The starting design is a 94-residue helical minibinder that sits against a mostly helical patch of its target, a probable UbiX-like flavin prenyltransferase.

Target sequence: MRIVVAMTGATGAPIGVRLLQALGELGVETHLVVSRWARATLAQETPYSMRDLREMASVCHGPNDQAAPVSSGSFRVDGMVVAPCSMKTLASVRTGYGADLISRCADVMLKERRRLVLVARETPLSAVHLENMLELTRMGAVVMPPVPAFYNGPETVADLVEHIVVRVLDQFGLDLPTARRWQGMKAAPHPAPGTAPAPVPALLPSAAPSAAKDLS

Starting sequence: SREEEIEDLSWELIEHMMSYHRQGLLTKDLVAQYARAFAKLNGVSQKELDDVVKEIQSAPSLAKGMKAFIRFNARQLGHDDPEDLNVVFGLIGN

Modelled complex:
Amino acid sequence: MRIVVAMTGATGAPIGVRLLQALGELGVETHLVVSRWARATLAQETPYSMRDLREMASVCHGPNDQAAPVSSGSFRVDGMVVAPCSMKTLASVRTGYGADLISRCADVMLKERRRLVLVARETPLSAVHLENMLELTRMGAVVMPPVPAFYNGPETVADLVEHIVVRVLDQFGLDLPTARRWQGMKAAPHPAPGTAPAPVPALLPSAAPSAAKDLS
Amino acid sequence: SREEEIEDLSWELIEHMMSYHRQGLLTKDLVAQYARAFAKLNGVSQKELDDVVKEIQSAPSLAKGMKAFIRFNARQLGHDDPEDLNVVFGLIGN
């Protein structure tokens, strides 16, 4: 399975990082595209660098690499996720204006009738934002705002992020073995006490740039 | 291309600065050092560099110094769309 994972300049970089990790754990061939300003949100919201993300992905493409294979419908891709998806990217995809690789790839998904999931984050929403979301849904995109769920007993921000990622994976028929789901007439299991949750990446400096690296 | 390498390194400077800010390690003097590194990489004139360093160091807060650097960098790279800048500025605060 081959999936394009795109990150744009909206809050929610932890969602994009966790999704990329989860797809890698599932053996999916990931094609990563990170917009220019998403590099800034990544560094502010997570301990991961762009180098760390390049190492997580199977392939990484530059945000303006119009020659990238993923820009062509003849290159077989099973789907695409934009997480987080900015309102600027949402509008570009709605109008079919492929000014960058992310918008171009999303347009390819729509015209080839491949799965496109947009984790669109903005609040409050304007009428224009809502109309774009409605029209993209009519065009076959899955618009999935990163709305937290509480019914499965989340205790941390990482738990909320994990559930959003699980719902994204559901759109591709992918199962993450640790996913918690409501079991109908059974009570949902609570996480085991005493396990520190995986921190939202902004809490762990595990991928922090070296202070000794020359900035030239 | 050479322009693409310079642009990627320029974005890496922003990335490093934001990472230091998240860790509580950033100061206005360090922001000024990022501005000097950016100016060297992009061939910014000494006058433009001196002007932005003065703006950074005289800023009333670290956040305003960071915004001065980001605005300068974005303008030089041609990626200064106000909507993009507003997202990043919202993450930095005041």
């Amino acid at each position: 399975m081959r999936i394009v994972v795109a990150m744009t300049g909206a809050t929610g970089a932890p969602i994009g990082v966790r999704l990329l990790q989860a797809l890698g754990e599932l053996g999916v061939e990931t094609h990563l595209v990170v917009s220019r300003w998403a590099r800034a949100t990544l560094a502010q919201e997570t301990p991961y660098s762009m180098r760390d993300l390049r190492e997580m992905a199977s392939v990484c493409h530059g945000p303006n690499d119009q020659a990238a294979p993923v820009s062509s419908g003849s290159f077989r891709v099973d789907g695409m996720v934009v997480a987080p998806c900015s309102m600027k990217t949402l509008a570009s995809v709605r109008t079919g204006y492929g000014a960058d690789l992310i918008s171009r790839c999303a347009d390819v998904m729509l015209k080839e009738r491949r799965r496109l999931v947009l984790v669109a984050r903005e609040t409050p929403l304007s009428a224009v934002h809502l109309e774009n979301m409605l029209e993209l849904t009519r065009m076959g995109a899955v618009v999935m705002p990163p709305v937290p769920a509480f019914y499965n007993g989340p205790e941390t921000v990482a738990d909320l992020v994990e559930h959003i990622v699980v719902r994204v994976l559901d759109q591709f028929g992918l199962d993450l073995p640790t996913a918690r789901r409501w079991q109908g007439m059974k009570a949902a299991p609570h996480p085991a006490p005493g396990t520190a949750p995986a921190p939202v990446p902004a809490l762990l400096p595990s991928a922090a740039p070296s202070a000794a690296k020359d900035l030239s | 291309s050479r322009e693409e390498e310079i642009e990627d390194l320029s974005w890496e400077l922003i990335e490093h600065m934001m990472s230091y800010h998240r860790q509580g390690l950033l100061t206005k003097d360090l922001v000024a050092q990022y501005a000097r590194a950016f100016a060297k990489l992009n061939g910014v004139s000494q006058k433009e560099l001196d002007d932005v360093v003065k703006e950074i160091q005289s800023a009333p807060s670290l956040a305003k110094g960071m915004k001065a650097f980001i605005r300068f960098n974005a303008r030089q790279l041609g990626h200064d769309d106000p909507e993009d800048l507003n997202v990043v500025f919202g993450l930095i605060g005041n």

The binder gathers Trp11, Ile70, Ala74, Leu85 and Val88 around the target's Trp37. Along binder helix 1, Glu7, Asp8 and Glu15 pair with target arginines, while Met18, His21 and Arg22 meet the stretch around the target's Gln44. All structures here are predicted, and every effect comes from comparing modelled interfaces, not from measurement.

The first variant puts phenylalanine in place of Met18 and aspartate in place of Phe89, and is predicted to bind far worse than the start. The binder shifts, but Phe18 covers the same target residues as methionine: Ala40, Ala43 and Gln44. Position 89 has no stable target contact either way, so the contacts leave the loss unexplained. Trading a ring for a charge may disturb the packing of binder helix 5.

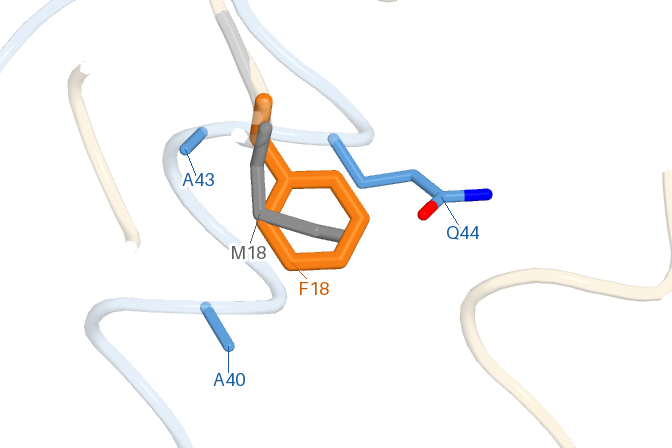
Phenylalanine in place of Met18, old binder overlaid on the new pose, with the old side chain gray, the new one orange and the target's Ala40, Ala43 and Gln44 blue. In every panel, a dashed line is a polar contact in that particular model; only those that persist from model to model count as bonds in the text.

With asparagine in place of Glu7 and serine in place of Arg22, the design is much less likely to bind, by the model. Position 7 loses its salt bridge to the target's Arg36. Arg22 hydrogen-bonds to the target backbone at Ala43 and Thr46 and lies against Gln44, Thr46 and Pro47, whereas the short serine reaches only Gln44. Either loss could loosen helix 1.

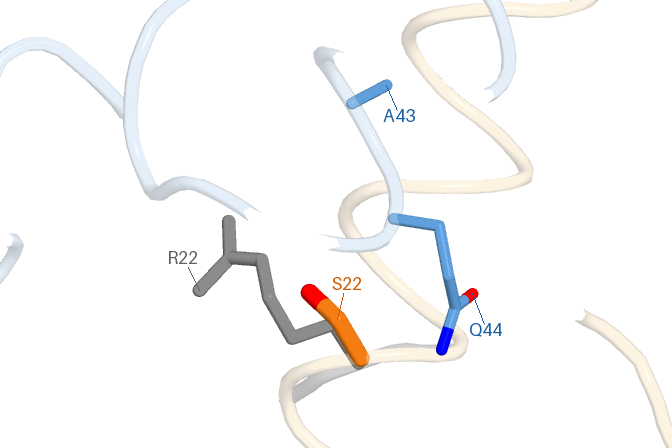
Serine in place of Arg22 near the target's Ala43 and Gln44, old binder overlaid on the new pose.

Glutamine in place of Glu7, together with threonine in place of Arg22, gives far worse predicted binding. The model cannot place this variant reliably, so its contacts are unknown. Glutamine lacks the charge that suits the target's Arg36, and threonine probably lacks the reach for arginine's backbone bonds.

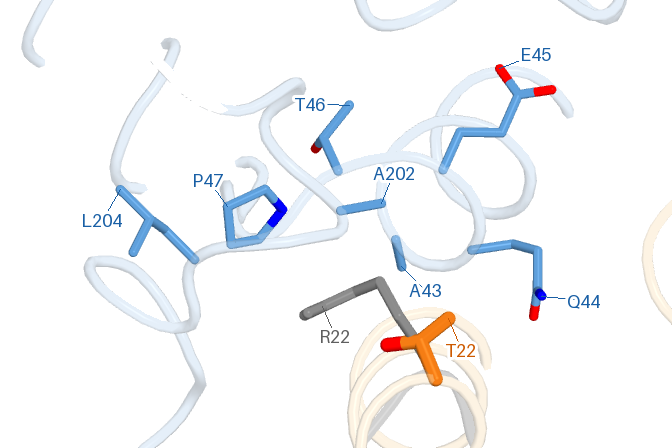
Threonine in place of Arg22, overlaid on the parent pose beside target residues Ala43 to Pro47.

Aspartate in place of His79, in a binder loop, is predicted to bind worse. Histidine rests against the target's Arg36 and hydrogen-bonds to it. Aspartate forms a salt bridge there, keeps the backbone bond to the target's Trp37 and adds contact with that residue as the pose shifts. These contacts look favorable and do not explain the result, though partly burying a carboxylate may be costly.

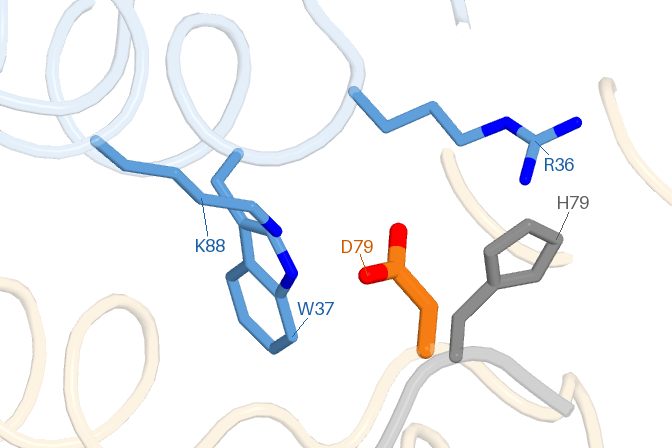
Aspartate in place of His79, with the target's Arg36, Trp37 and Lys88.

A variant with leucine in place of Glu12 and arginine in place of Glu15 is far less likely to bind, by the model, and has no dependable pose. In the parent sequence, Glu12 only grazes the target's Arg39 and Arg51, but Glu15 forms a salt bridge with Arg39. Repulsion from the reversed charge is a plausible cause, although the two mutations are not separated.

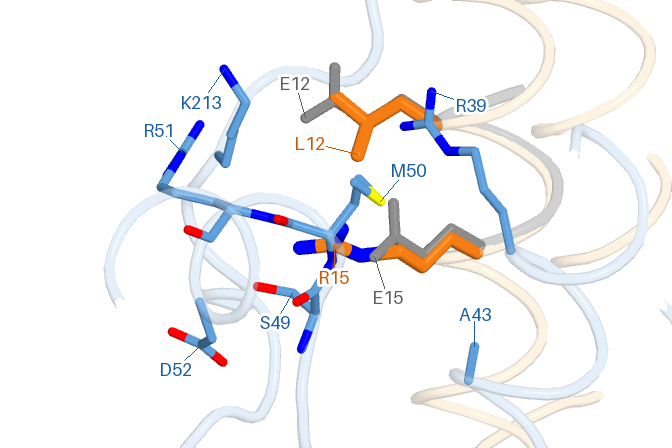
Arginine in place of Glu15 and leucine in place of Glu12, overlaid on the parent pose near the target's Arg39, Ala43 and Arg51.

Next come leucine in place of Glu15 and phenylalanine in place of Arg22, and predicted binding is far worse. No trustworthy pose emerges. Both new side chains are hydrophobic, so the variant presumably suffers from losing the salt bridge to the target's Arg39, the hydrogen bonds to its backbone, or both.

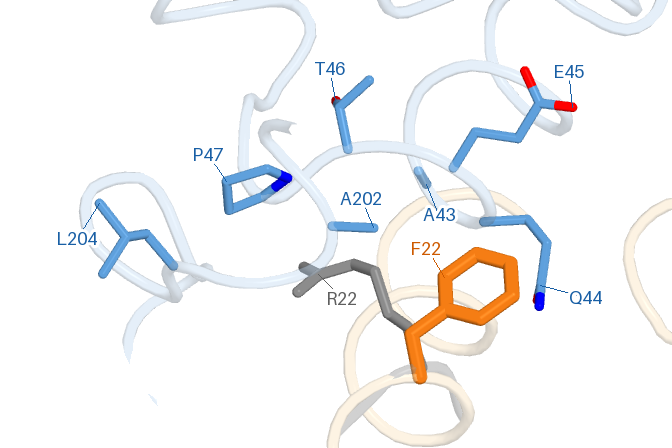
Phenylalanine in place of Arg22, overlaid on the parent pose beside target residues Ala43 to Pro47.

Methionine in place of Glu7 makes the design less likely to bind, by the model. Methionine still touches the target's Arg36 but cannot pair with its charge. The binder also shifts, and its Asp8 loses a salt bridge to the target's Arg54. This single mutation suggests that nonpolar contact is no substitute for the acid at position 7.

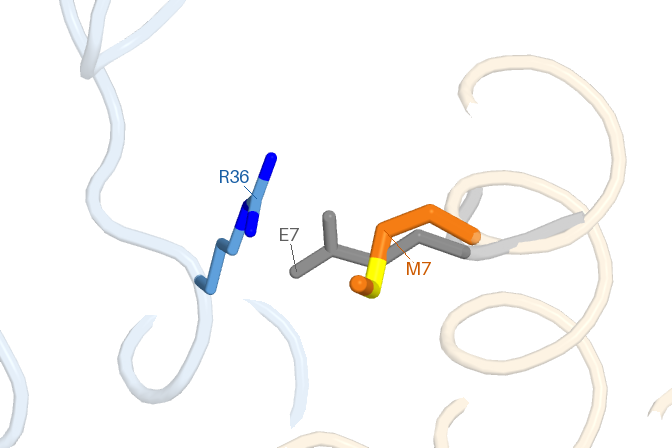
Methionine in place of Glu7 by the target's Arg36, old binder overlaid on the new pose.

The variant with phenylalanine in place of Met18 and histidine in place of Glu83 is predicted to bind better, and becomes the parent sequence. Phe18 keeps methionine's contacts with the target's Ala40, Ala43 and Gln44, while position 83 gives up a marginal contact with the target's Lys88. In the adjusted pose, binder Leu91 also reaches Ala40 and Gln44. A broad ring may cover the small alanines better, which would point to Asp89 as the trouble in the first variant, but neither mutation is tested alone.

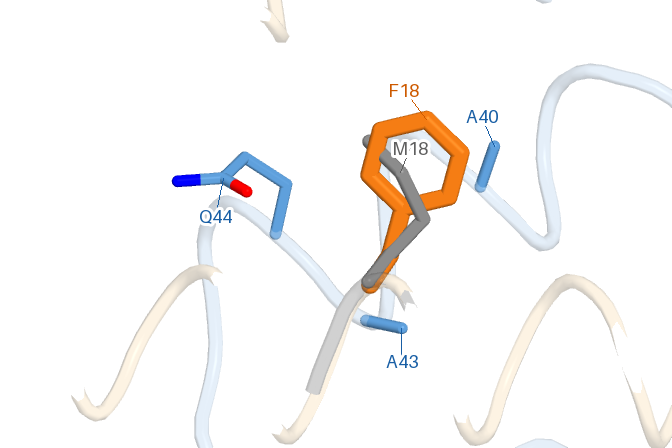
Phenylalanine in place of Met18 by the target's Ala40, Ala43 and Gln44, old binder overlaid on the new pose.

Phenylalanine in place of Asn73 makes the design more likely to bind, by the model, and is carried forward with Phe18 and His83. Asparagine has no lasting target contact, whereas the ring reaches from helix 4 to the target's Trp37. The pose shifts, and binder Ile14 meets the target's Ala40. The gain probably reflects a fuller hydrophobic enclosure of the tryptophan.

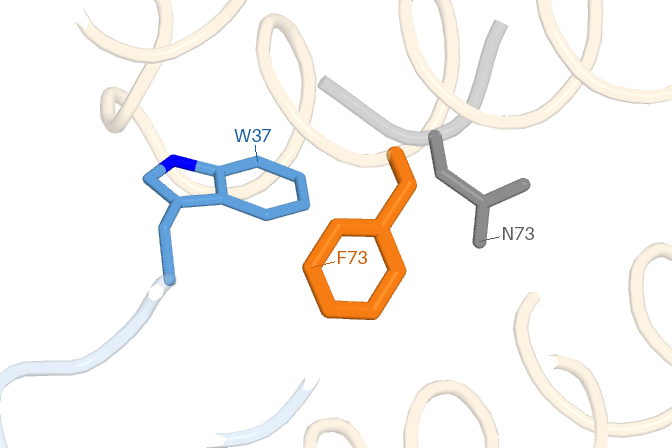
Phenylalanine in place of Asn73, with the target's Trp37.

With tyrosine in place of Glu7 and valine in place of Arg22, the variant is predicted to bind far worse than this new parent sequence. Tyrosine only brushes the target's Arg36 and Asn64, without the salt bridge. Valine touches the target's Gln44 but cannot make arginine's backbone bonds, and binder His21 loses its hydrogen bond to Gln44. Helix 1 appears to lose polar anchors at both ends.

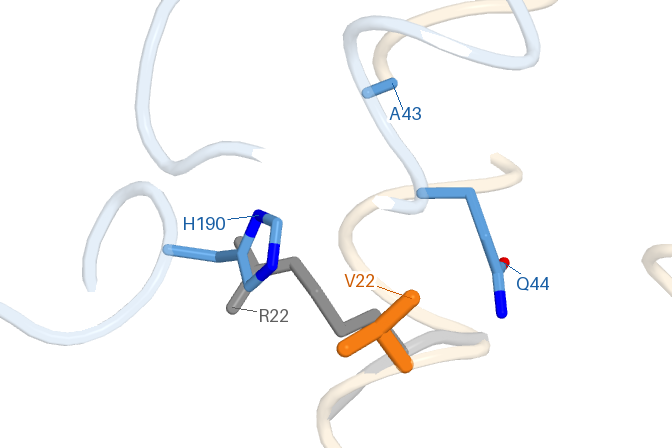
Valine in place of Arg22 near the target's Ala43, Gln44 and His190, old binder overlaid on the new pose.

Phenylalanine in place of Leu9 and leucine in place of Tyr20 leave predicted binding about the same, and the parent sequence stays. Neither helix 1 position engages the target steadily, before or after. The pose moves and binder Arg22 loses its hydrogen bonds to the target backbone, which hints that its value also lies in its packing or charge.

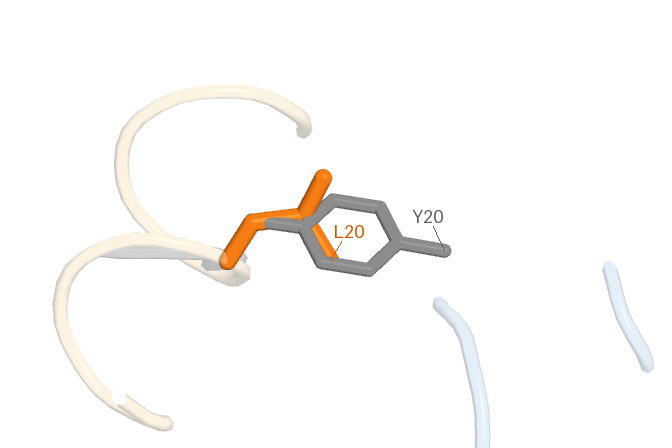
Leucine in place of Tyr20, old binder overlaid on the new pose, with no target residue near enough to draw.

A variant carrying glycine in place of Tyr34 and valine in place of Ala37 is about as likely to bind as the parent sequence, by the model, and is not kept. Although the pose shifts, these helix 2 positions have no persistent target contact in either design, which may explain the tolerance.

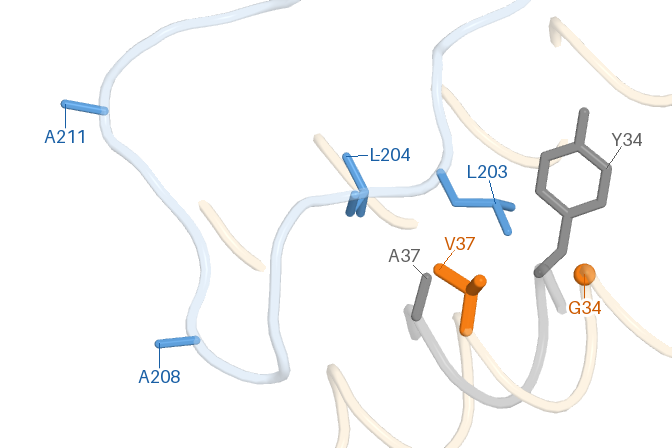
Valine in place of Ala37 and glycine in place of Tyr34, with the target's Leu203, Leu204, Ala208 and Ala211.

Putting glutamine in place of Glu15 and isoleucine in place of Leu91 makes predicted binding far worse. Position 15 exchanges its salt bridge to the target's Arg39 and its bond to the Met50 backbone for contact with Ala43 and backbone bonds at Thr46 and Tyr48. Leu91 touches the target's Ala40, Thr41 and Gln44, but isoleucine keeps only Gln44. As the binder shifts, its Trp11, Ile14 and Phe18 each lose some packing. A new salt bridge from binder Glu4 to the target's Arg54 apparently cannot compensate.

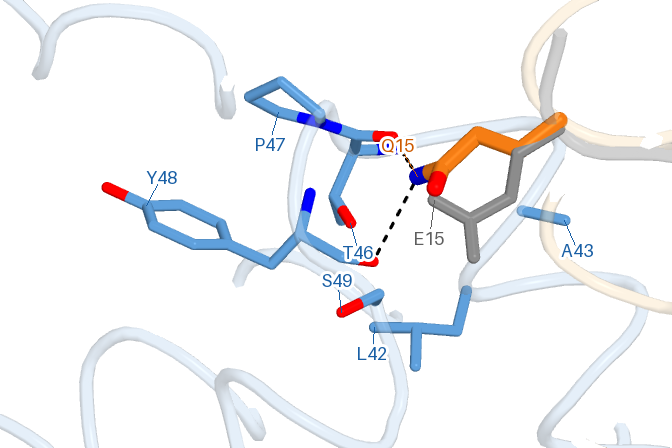
Glutamine in place of Glu15 near the target's Ala43, Thr46 and Tyr48, old binder overlaid on the new pose.

Glycine in place of Glu7, paired with leucine in place of Arg22, leaves the design much less likely to bind, by the model. Its placement is uncertain. Glycine cannot pair with the target's Arg36 and may weaken the helix, while leucine lacks arginine's length and charged tip.

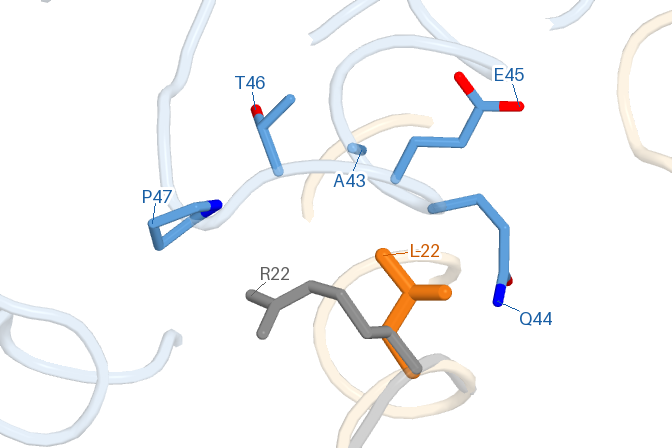
Leucine in place of Arg22, overlaid on the parent pose beside target residues Ala43 to Pro47.

The variant with tyrosine in place of Leu13 and methionine in place of Phe18 is predicted to bind far worse, and yields no reliable pose. In the parent sequence, Leu13 rests on the target's Leu204, and Phe18 covers the target's Ala40, Ala43 and Gln44. Since the starting design accommodates Met18, the bulkier, more polar Tyr13 may contribute, but the two effects cannot be separated.

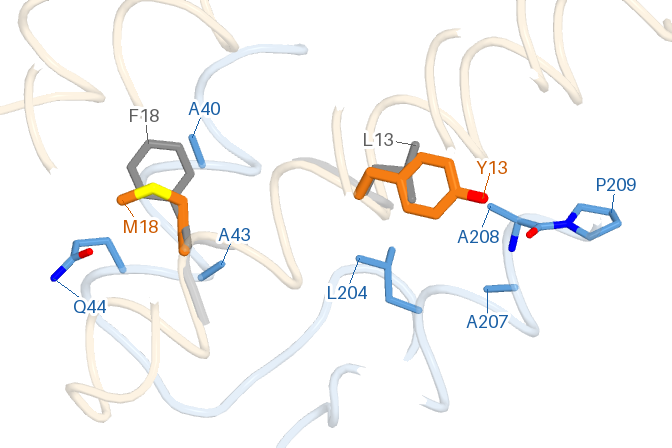
Tyrosine in place of Leu13 and methionine in place of Phe18, overlaid on the parent pose near the target's Ala40, Ala43, Gln44 and Leu204.

The best design overall has phenylalanine in place of both Met18 and Asn73, and histidine in place of Glu83. It is predicted to bind far better than the start, with a confidently modelled interface.

Final sequence: SREEEIEDLSWELIEHMFSYHRQGLLTKDLVAQYARAFAKLNGVSQKELDDVVKEIQSAPSLAKGMKAFIRFFARQLGHDDPHDLNVVFGLIGN

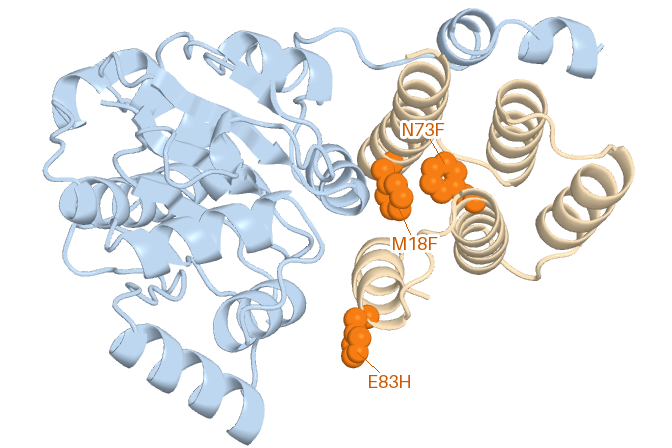
The final complex, with the target pale blue, the binder pale orange and the side chains that differ from the start as orange spheres.

Against this target, the predictions favor a hydrophobic center flanked by charged anchors. Binder Trp11, Ile70, Ala74, Leu85 and Val88 surround the target's Trp37, and adding a ring at position 73 is the only gain traced to a single mutation. Binder Ile14, Phe18 and Leu91 cover the target surface from Ala40 to Gln44, though support for an aromatic at 18 and leucine at 91 comes only from paired mutations.

Around that center, the model prefers acids at binder positions 7 and 15, facing the target's Arg36 and Arg39, with the untested Asp8 alongside. It also favors a long arginine at 22 and histidine over aspartate at 79. The changes to avoid are neutralizing or reversing those acids, replacing Arg22, and possibly putting a charge at 89, bearing in mind that positions 15, 22 and 89 never change alone. Binder positions 9, 20, 34 and 37 tolerate the mutations tried but offer no predicted gain.